The binder covers a patch of β-strands and adjoining loops on an acyl dehydratase from Betaproteobacteria, where exposed methionine, valine and phenylalanine side chains lie among arginines and acidic residues. It is a nanobody, numbered sequentially along its chain, as is the target. All structures and outcomes here are model predictions, and none comes from experiment.

Target sequence: MHTPEPPVSAPEIRYYWEDLEVGSVMALGSVTPTREAILDFARQFDPQPFHLDEEAARASVFGALCASGWHTCAMAMRLMVDHFLRYAASQGSPGLEHIRWLKPVYPGDTLRLQSRVMERKPMRSRPDVGLVRTQWEMFNQRDEPVLQMDGWGMFKRRTPQAAADAPAPSEGAAAPQSGA

Starting nanobody: QVQLQESGGGLVQAGGSLRLSCAASGSTSSINFMGWYRQAPGKEREFVAGILTDGSTAYADSVKGRFTISRDNAKNTVYLQMNSLKPEDTAVYYCAVETYSSARRRTPGRDAYLYWGQGTQVTVSS

At the start, the nanobody's CDR3 runs across target Val25, Arg112, Phe139 and Asp143. CDR1 meets target Arg116 and Glu137, and CDR2 covers Met118. In the framework, binder Phe47 rests on target Val22 and Gly23, while binder Asp61 and Lys64 form salt bridges with target Arg120 and Glu119, respectively. Every edit is to the binder.

The first step, p.Asn32Ser + p.Ser56Asp + p.Tyr100Arg, is a large predicted loss. Binder Asn32 had hydrogen-bonded to target Glu137, and Tyr100 had lain against target Phe139, Asp143 and Pro145. The variant has no reliable pose, so no single edit can be blamed.

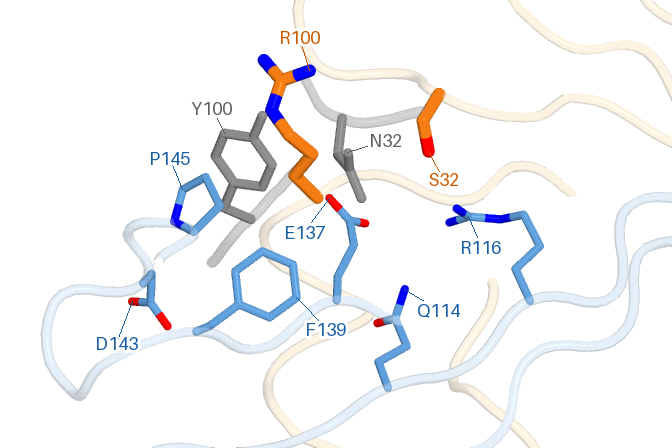
Edits p.Tyr100Arg and p.Asn32Ser near target Glu137, Phe139 and Pro145, with old side chains gray, new ones orange and target residues blue. In every panel, a dashed line is a polar contact in that particular model; the description keeps to bonds found in a majority of the models.

Next, p.Asn32His + p.Ala103Gly + p.Leu114Ala brings a large predicted gain and becomes the running best. Binder His32 keeps the hydrogen bond to target Glu137 and adds close contact with it. Gly103 only grazes the target, and position 114 has no steady contact before or after. Binder Ser101 now meets target Asp143 and Arg104 bonds to the backbone of target Gln141, although Glu98 loses its bond to target Gln114. The edits share the credit.

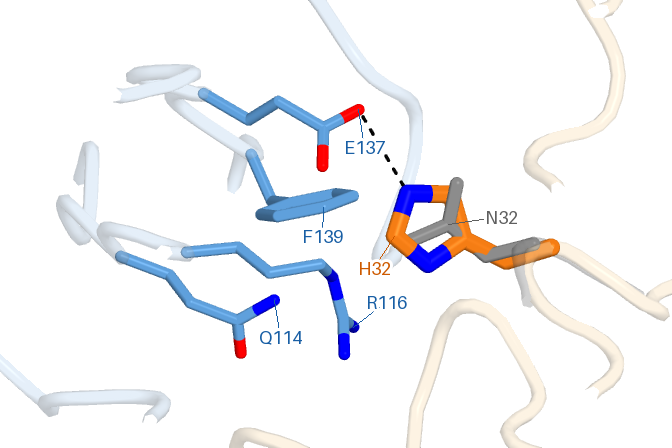
Edit p.Asn32His with target Gln114, Arg116, Glu137 and Phe139.

With p.Ser101Arg + p.Arg104Gln + p.Gly109Arg comes a large predicted loss. Binder Arg101 forms a salt bridge with target Asp143, but Gln104 gives up both that pairing and the bond to target Gln141, leaning on target Arg112 instead. New CDR3 contacts along target Val25 to Ala27 do not compensate.

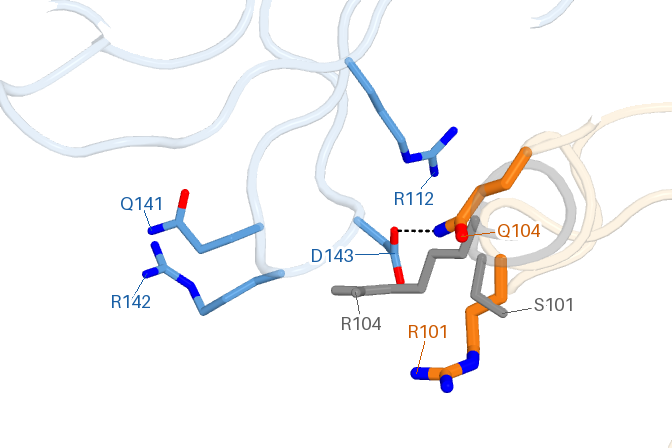
Edits p.Arg104Gln and p.Ser101Arg with target Arg112, Gln141 and Asp143.

The step p.Phe33Tyr + p.Gly103Val + p.Pro108Ser gives a large predicted loss. Binder Phe33 had rested against target Arg116, while the other two positions had little or no contact. The model cannot place the variant with confidence, leaving the cause open.

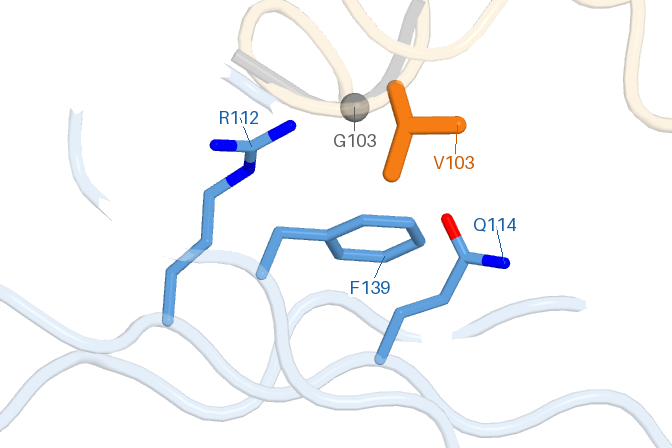
Edit p.Gly103Val with target Arg112, Gln114 and Phe139.

On its own, p.Ser101Arg is a predicted loss. The binder's serine sat against target Asp143, whereas the arginine only brushes that residue and target Arg112, with no salt bridge. A nearby acid evidently does not ensure that an added positive charge pays off.

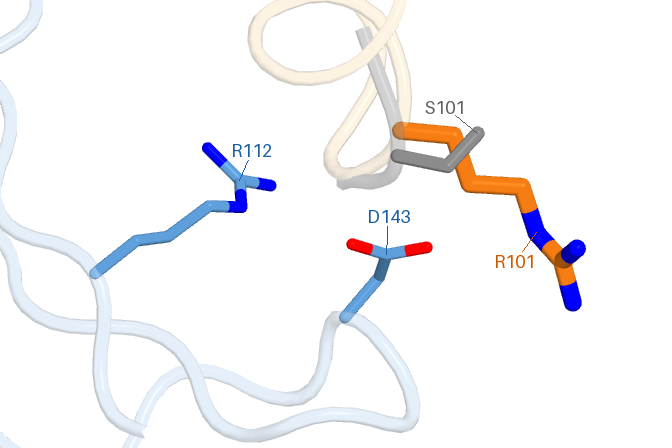
Edit p.Ser101Arg with target Arg112 and Asp143.

The reversion p.Gly103Ala also yields a predicted loss. Binder Ala103 makes a backbone hydrogen bond to target Arg112, but Ser101 leaves target Asp143. This suggests that glycine contributes to the earlier gain, perhaps by allowing a loop shape that larger residues resist.

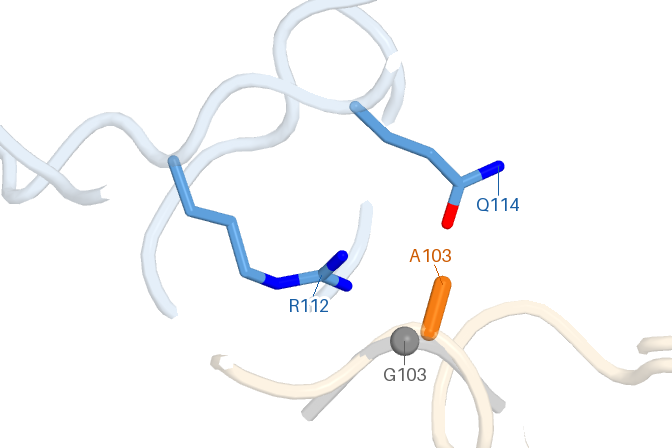
Edit p.Gly103Ala with target Arg112 and Gln114.

For p.Tyr113Gln the prediction is essentially unchanged, and the edit is not kept. The binder's tyrosine only skimmed target Arg116, and glutamine has no steady contact. A new backbone bond between binder Gly109 and target Ala27 brings no clear benefit.

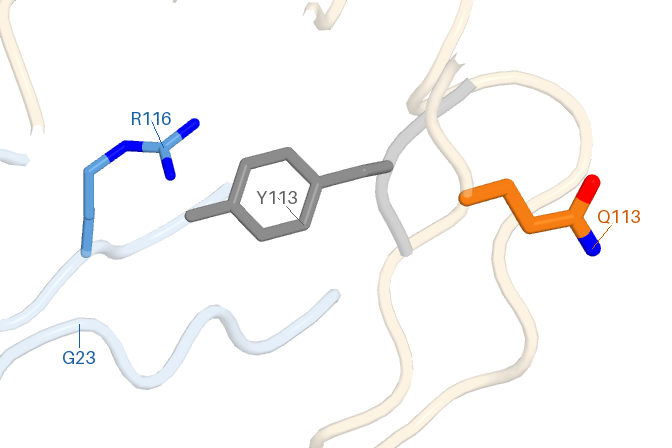
Edit p.Tyr113Gln with target Gly23 and Arg116.

A large predicted loss follows p.Phe33Asp. Aspartate could in principle pair with target Arg116, yet no dependable pose emerges. The arginine seems to be better served by the broad face of the binder's ring than by a short opposite charge.

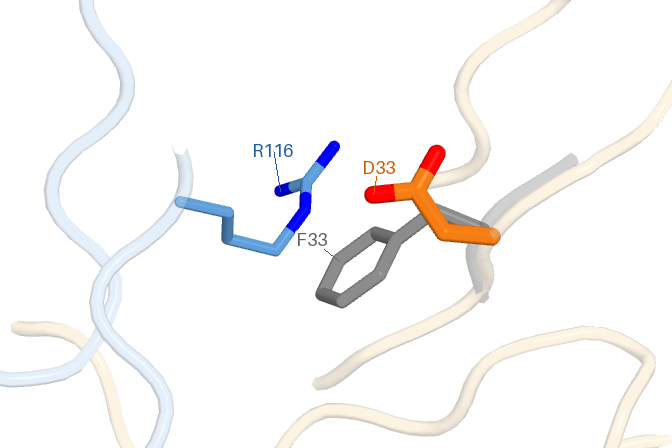
Edit p.Phe33Asp, overlaid on the running best's pose, with target Arg116.

The edit p.Arg104Tyr produces a large predicted loss. The binder's tyrosine lies against target Arg112 and Gln114 and hydrogen-bonds to the former, but the links to target Asp143 and Gln141 disappear, along with binder Ser101's contact. As with glutamine here, a neutral side chain appears unable to hold that acidic loop.

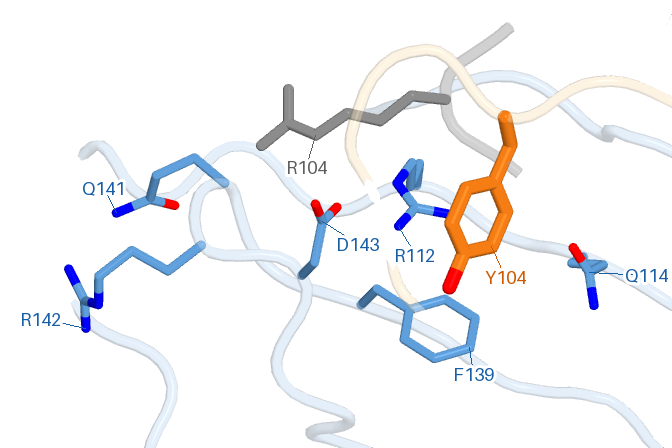
Edit p.Arg104Tyr with target Arg112, Gln114, Gln141 and Asp143.

In CDR2, p.Leu52Phe results in a large predicted loss. Binder Leu52 had nestled against target Met118, and the variant finds no convincing placement. Both side chains are hydrophobic, so the ring's size or shape is the likely problem.

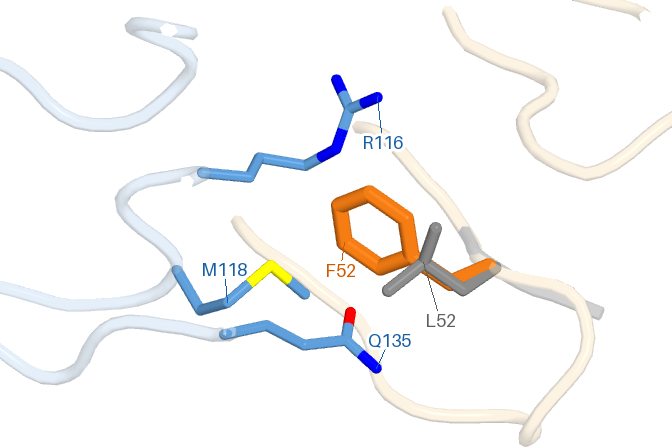
Edit p.Leu52Phe, overlaid on the running best's pose, with target Arg116, Met118 and Gln135.

Together, p.Asp54Trp + p.Tyr100Asp + p.Tyr113Ser amount to a large predicted loss. The binding mode becomes uncertain. Of the replaced binder residues, only Tyr100 had substantial contact, and an aspartate there would trade its ring for a negative charge near target Asp143. That is a plausible cause, though not an isolated one.

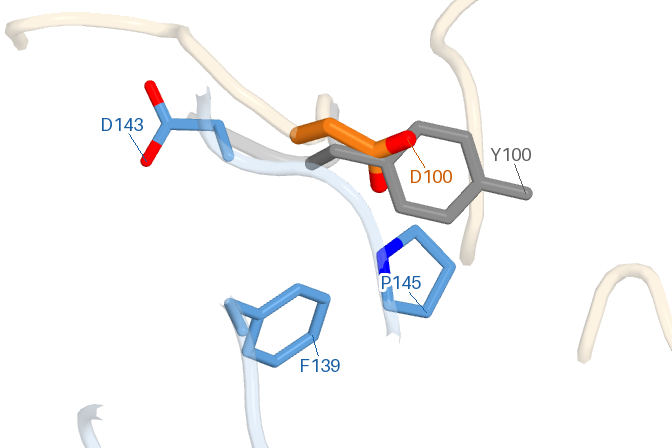
Edit p.Tyr100Asp, overlaid on the running best's pose, with target Phe139, Asp143 and Pro145.

The combination p.Tyr59Gly + p.Tyr100Trp + p.Tyr113Gln registers a predicted loss. Binder Trp100 retains the backbone bond to target Arg112 and contact with Phe139 and Pro145, but not with Asp143. Since p.Tyr113Gln alone was neutral, suspicion falls on the tryptophan or on the flexibility glycine adds at the edge of CDR2.

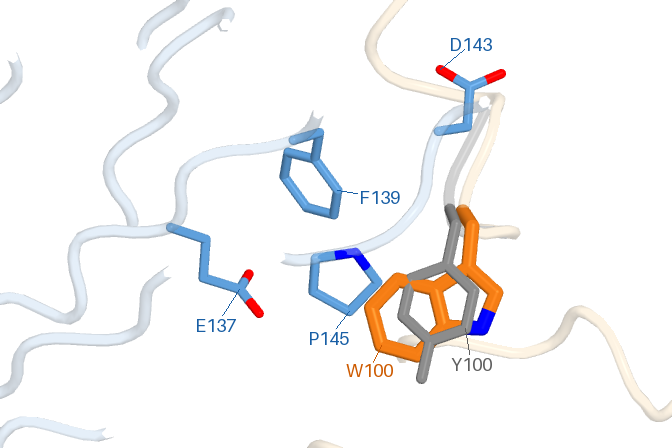
Edit p.Tyr100Trp with target Phe139, Asp143 and Pro145.

For p.His32Ala + p.Leu52Gln + p.Thr57Met, the result is a large predicted loss. Alanine cannot make the side-chain bond to target Glu137, and glutamine puts a polar group where leucine met target Met118. Either could matter, but there is no trustworthy pose to tell them apart.

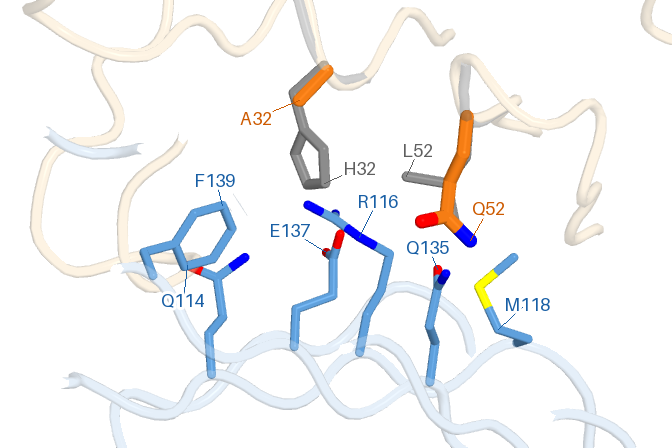
Edits p.Leu52Gln and p.His32Ala, overlaid on the running best's pose, with target Met118, Gln135 and Glu137.

A predicted loss accompanies p.Tyr59Met + p.Tyr100Ile + p.Gly103Tyr. Binder Tyr103 gains contact with target Arg112, Gln114 and Phe139, but Ile100 loses its hold on target Arg112 and Pro145. Binder Leu52, Ser101 and Arg104 also shed contacts, so the new interactions seem to come at the expense of established ones.

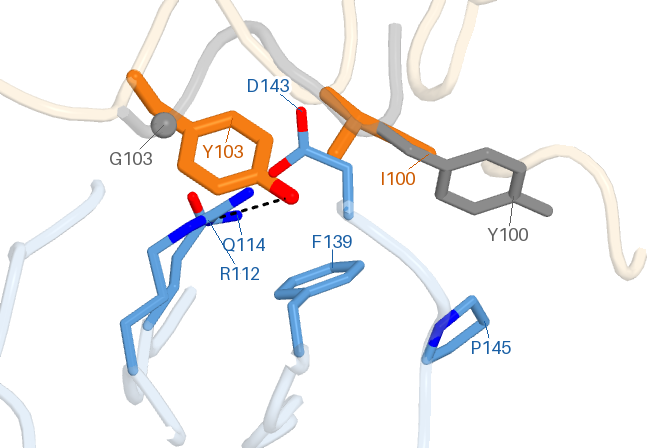
Edits p.Tyr100Ile and p.Gly103Tyr with target Arg112, Gln114, Phe139 and Pro145.

The single edit p.Tyr59Ile delivers a predicted gain and joins the running best. Like the tyrosine, the isoleucine only grazes target Val22 and Met118, so its own contacts do not explain the result. The effect may be indirect: binder Arg106 now reaches target Met26 and no longer sits close to the like charge of target Arg116.

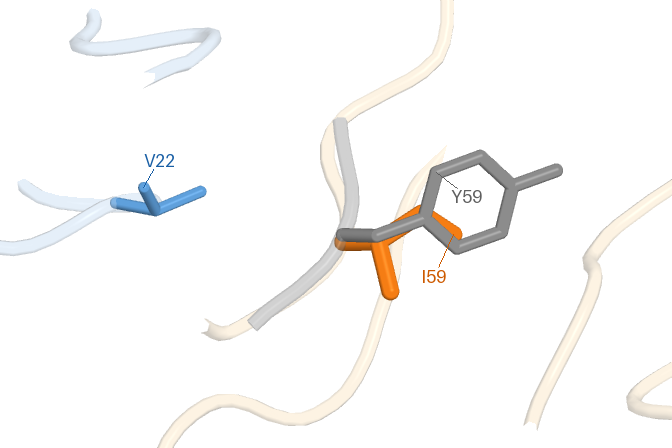
Edit p.Tyr59Ile with target Val22.

From there, p.Ser56Arg + p.Glu98Val + p.Tyr100Asn leads to a large predicted loss. The edits remove binder Glu98's salt bridge with target Arg116 and the ring that rested on target Pro145. No credible pose remains to show which matters more.

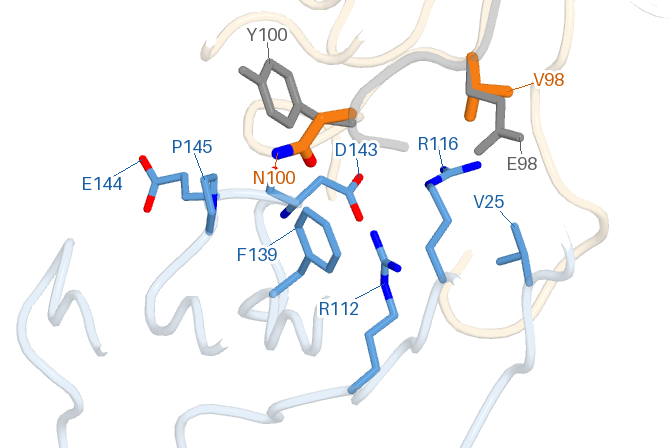
Edits p.Tyr100Asn and p.Glu98Val, overlaid on the running best's pose, with target Arg112, Arg116 and Pro145.

Repeated with Ile59 in place, p.Phe33Tyr + p.Gly103Val + p.Pro108Ser is again a large predicted loss. This time there is a pose: binder Tyr33 still lies on target Arg116, Val103 meets target Gln114 and Phe139, and Arg106 loses target Met26. The result fits a preference for glycine at 103, without ruling out the other edits.

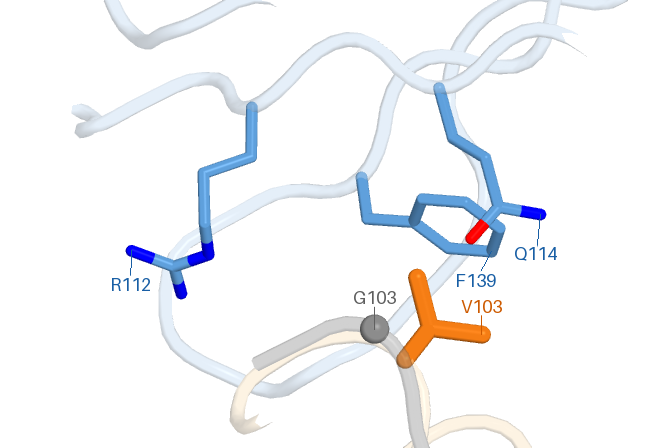
Edit p.Gly103Val with target Arg112, Gln114 and Phe139.

The edit p.Ala58Trp causes a large predicted loss. Binder Ala58 sat against target Met118, whereas the tryptophan lies on target Gln135 and the nanobody adopts a different pose. The original arrangement probably has no room for so large a ring.

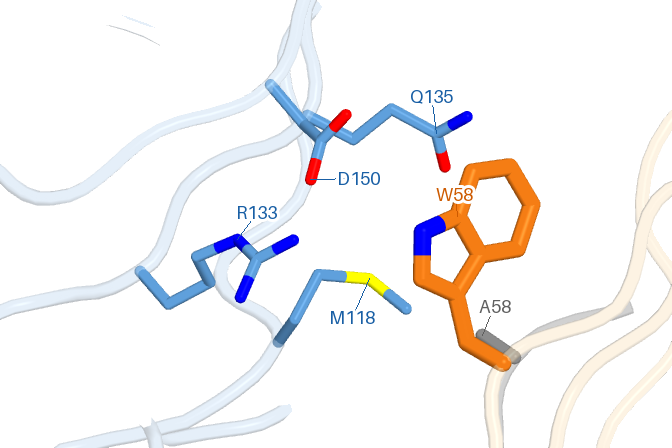
Edit p.Ala58Trp, with the running best overlaid on the variant's pose, near target Met118 and Gln135.

The best design overall carries p.Asn32His + p.Tyr59Ile + p.Ala103Gly + p.Leu114Ala. It is a large predicted gain over the start, with a confidently modelled interface.

Final nanobody: QVQLQESGGGLVQAGGSLRLSCAASGSTSSIHFMGWYRQAPGKEREFVAGILTDGSTAIADSVKGRFTISRDNAKNTVYLQMNSLKPEDTAVYYCAVETYSSGRRRTPGRDAYAYWGQGTQVTVSS

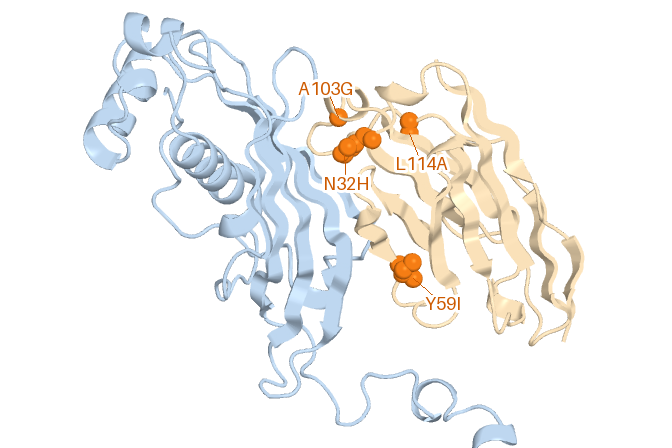
The final complex, with the target pale blue, the binder pale orange and side chains that differ from the start as orange spheres.

On this target, the predictions favor modest hydrophobic side chains over Met118, namely binder Leu52 and Ala58, with isoleucine nearby at 59. They favor binder Phe33 against target Arg116, and Arg104 reaching target Asp143 and the backbone of Gln141. Within CDR3, glycine is preferred at binder position 103, and serine over arginine at 101.

The predictions also support keeping binder His32 bonded to target Glu137, Glu98 paired with target Arg116, and Tyr100 against target Pro145, though these positions were only changed alongside others. Binder Phe47, Asp61 and Lys64 hold the framework to the target, and Arg106 spans target Val25 to Ala27 and bonds to Gln114, but none of them was edited. The changes to avoid are large rings beside target Met118, an acid in place of binder Phe33, a neutral residue in place of Arg104, and added bulk at 103, even when the model shows new contacts.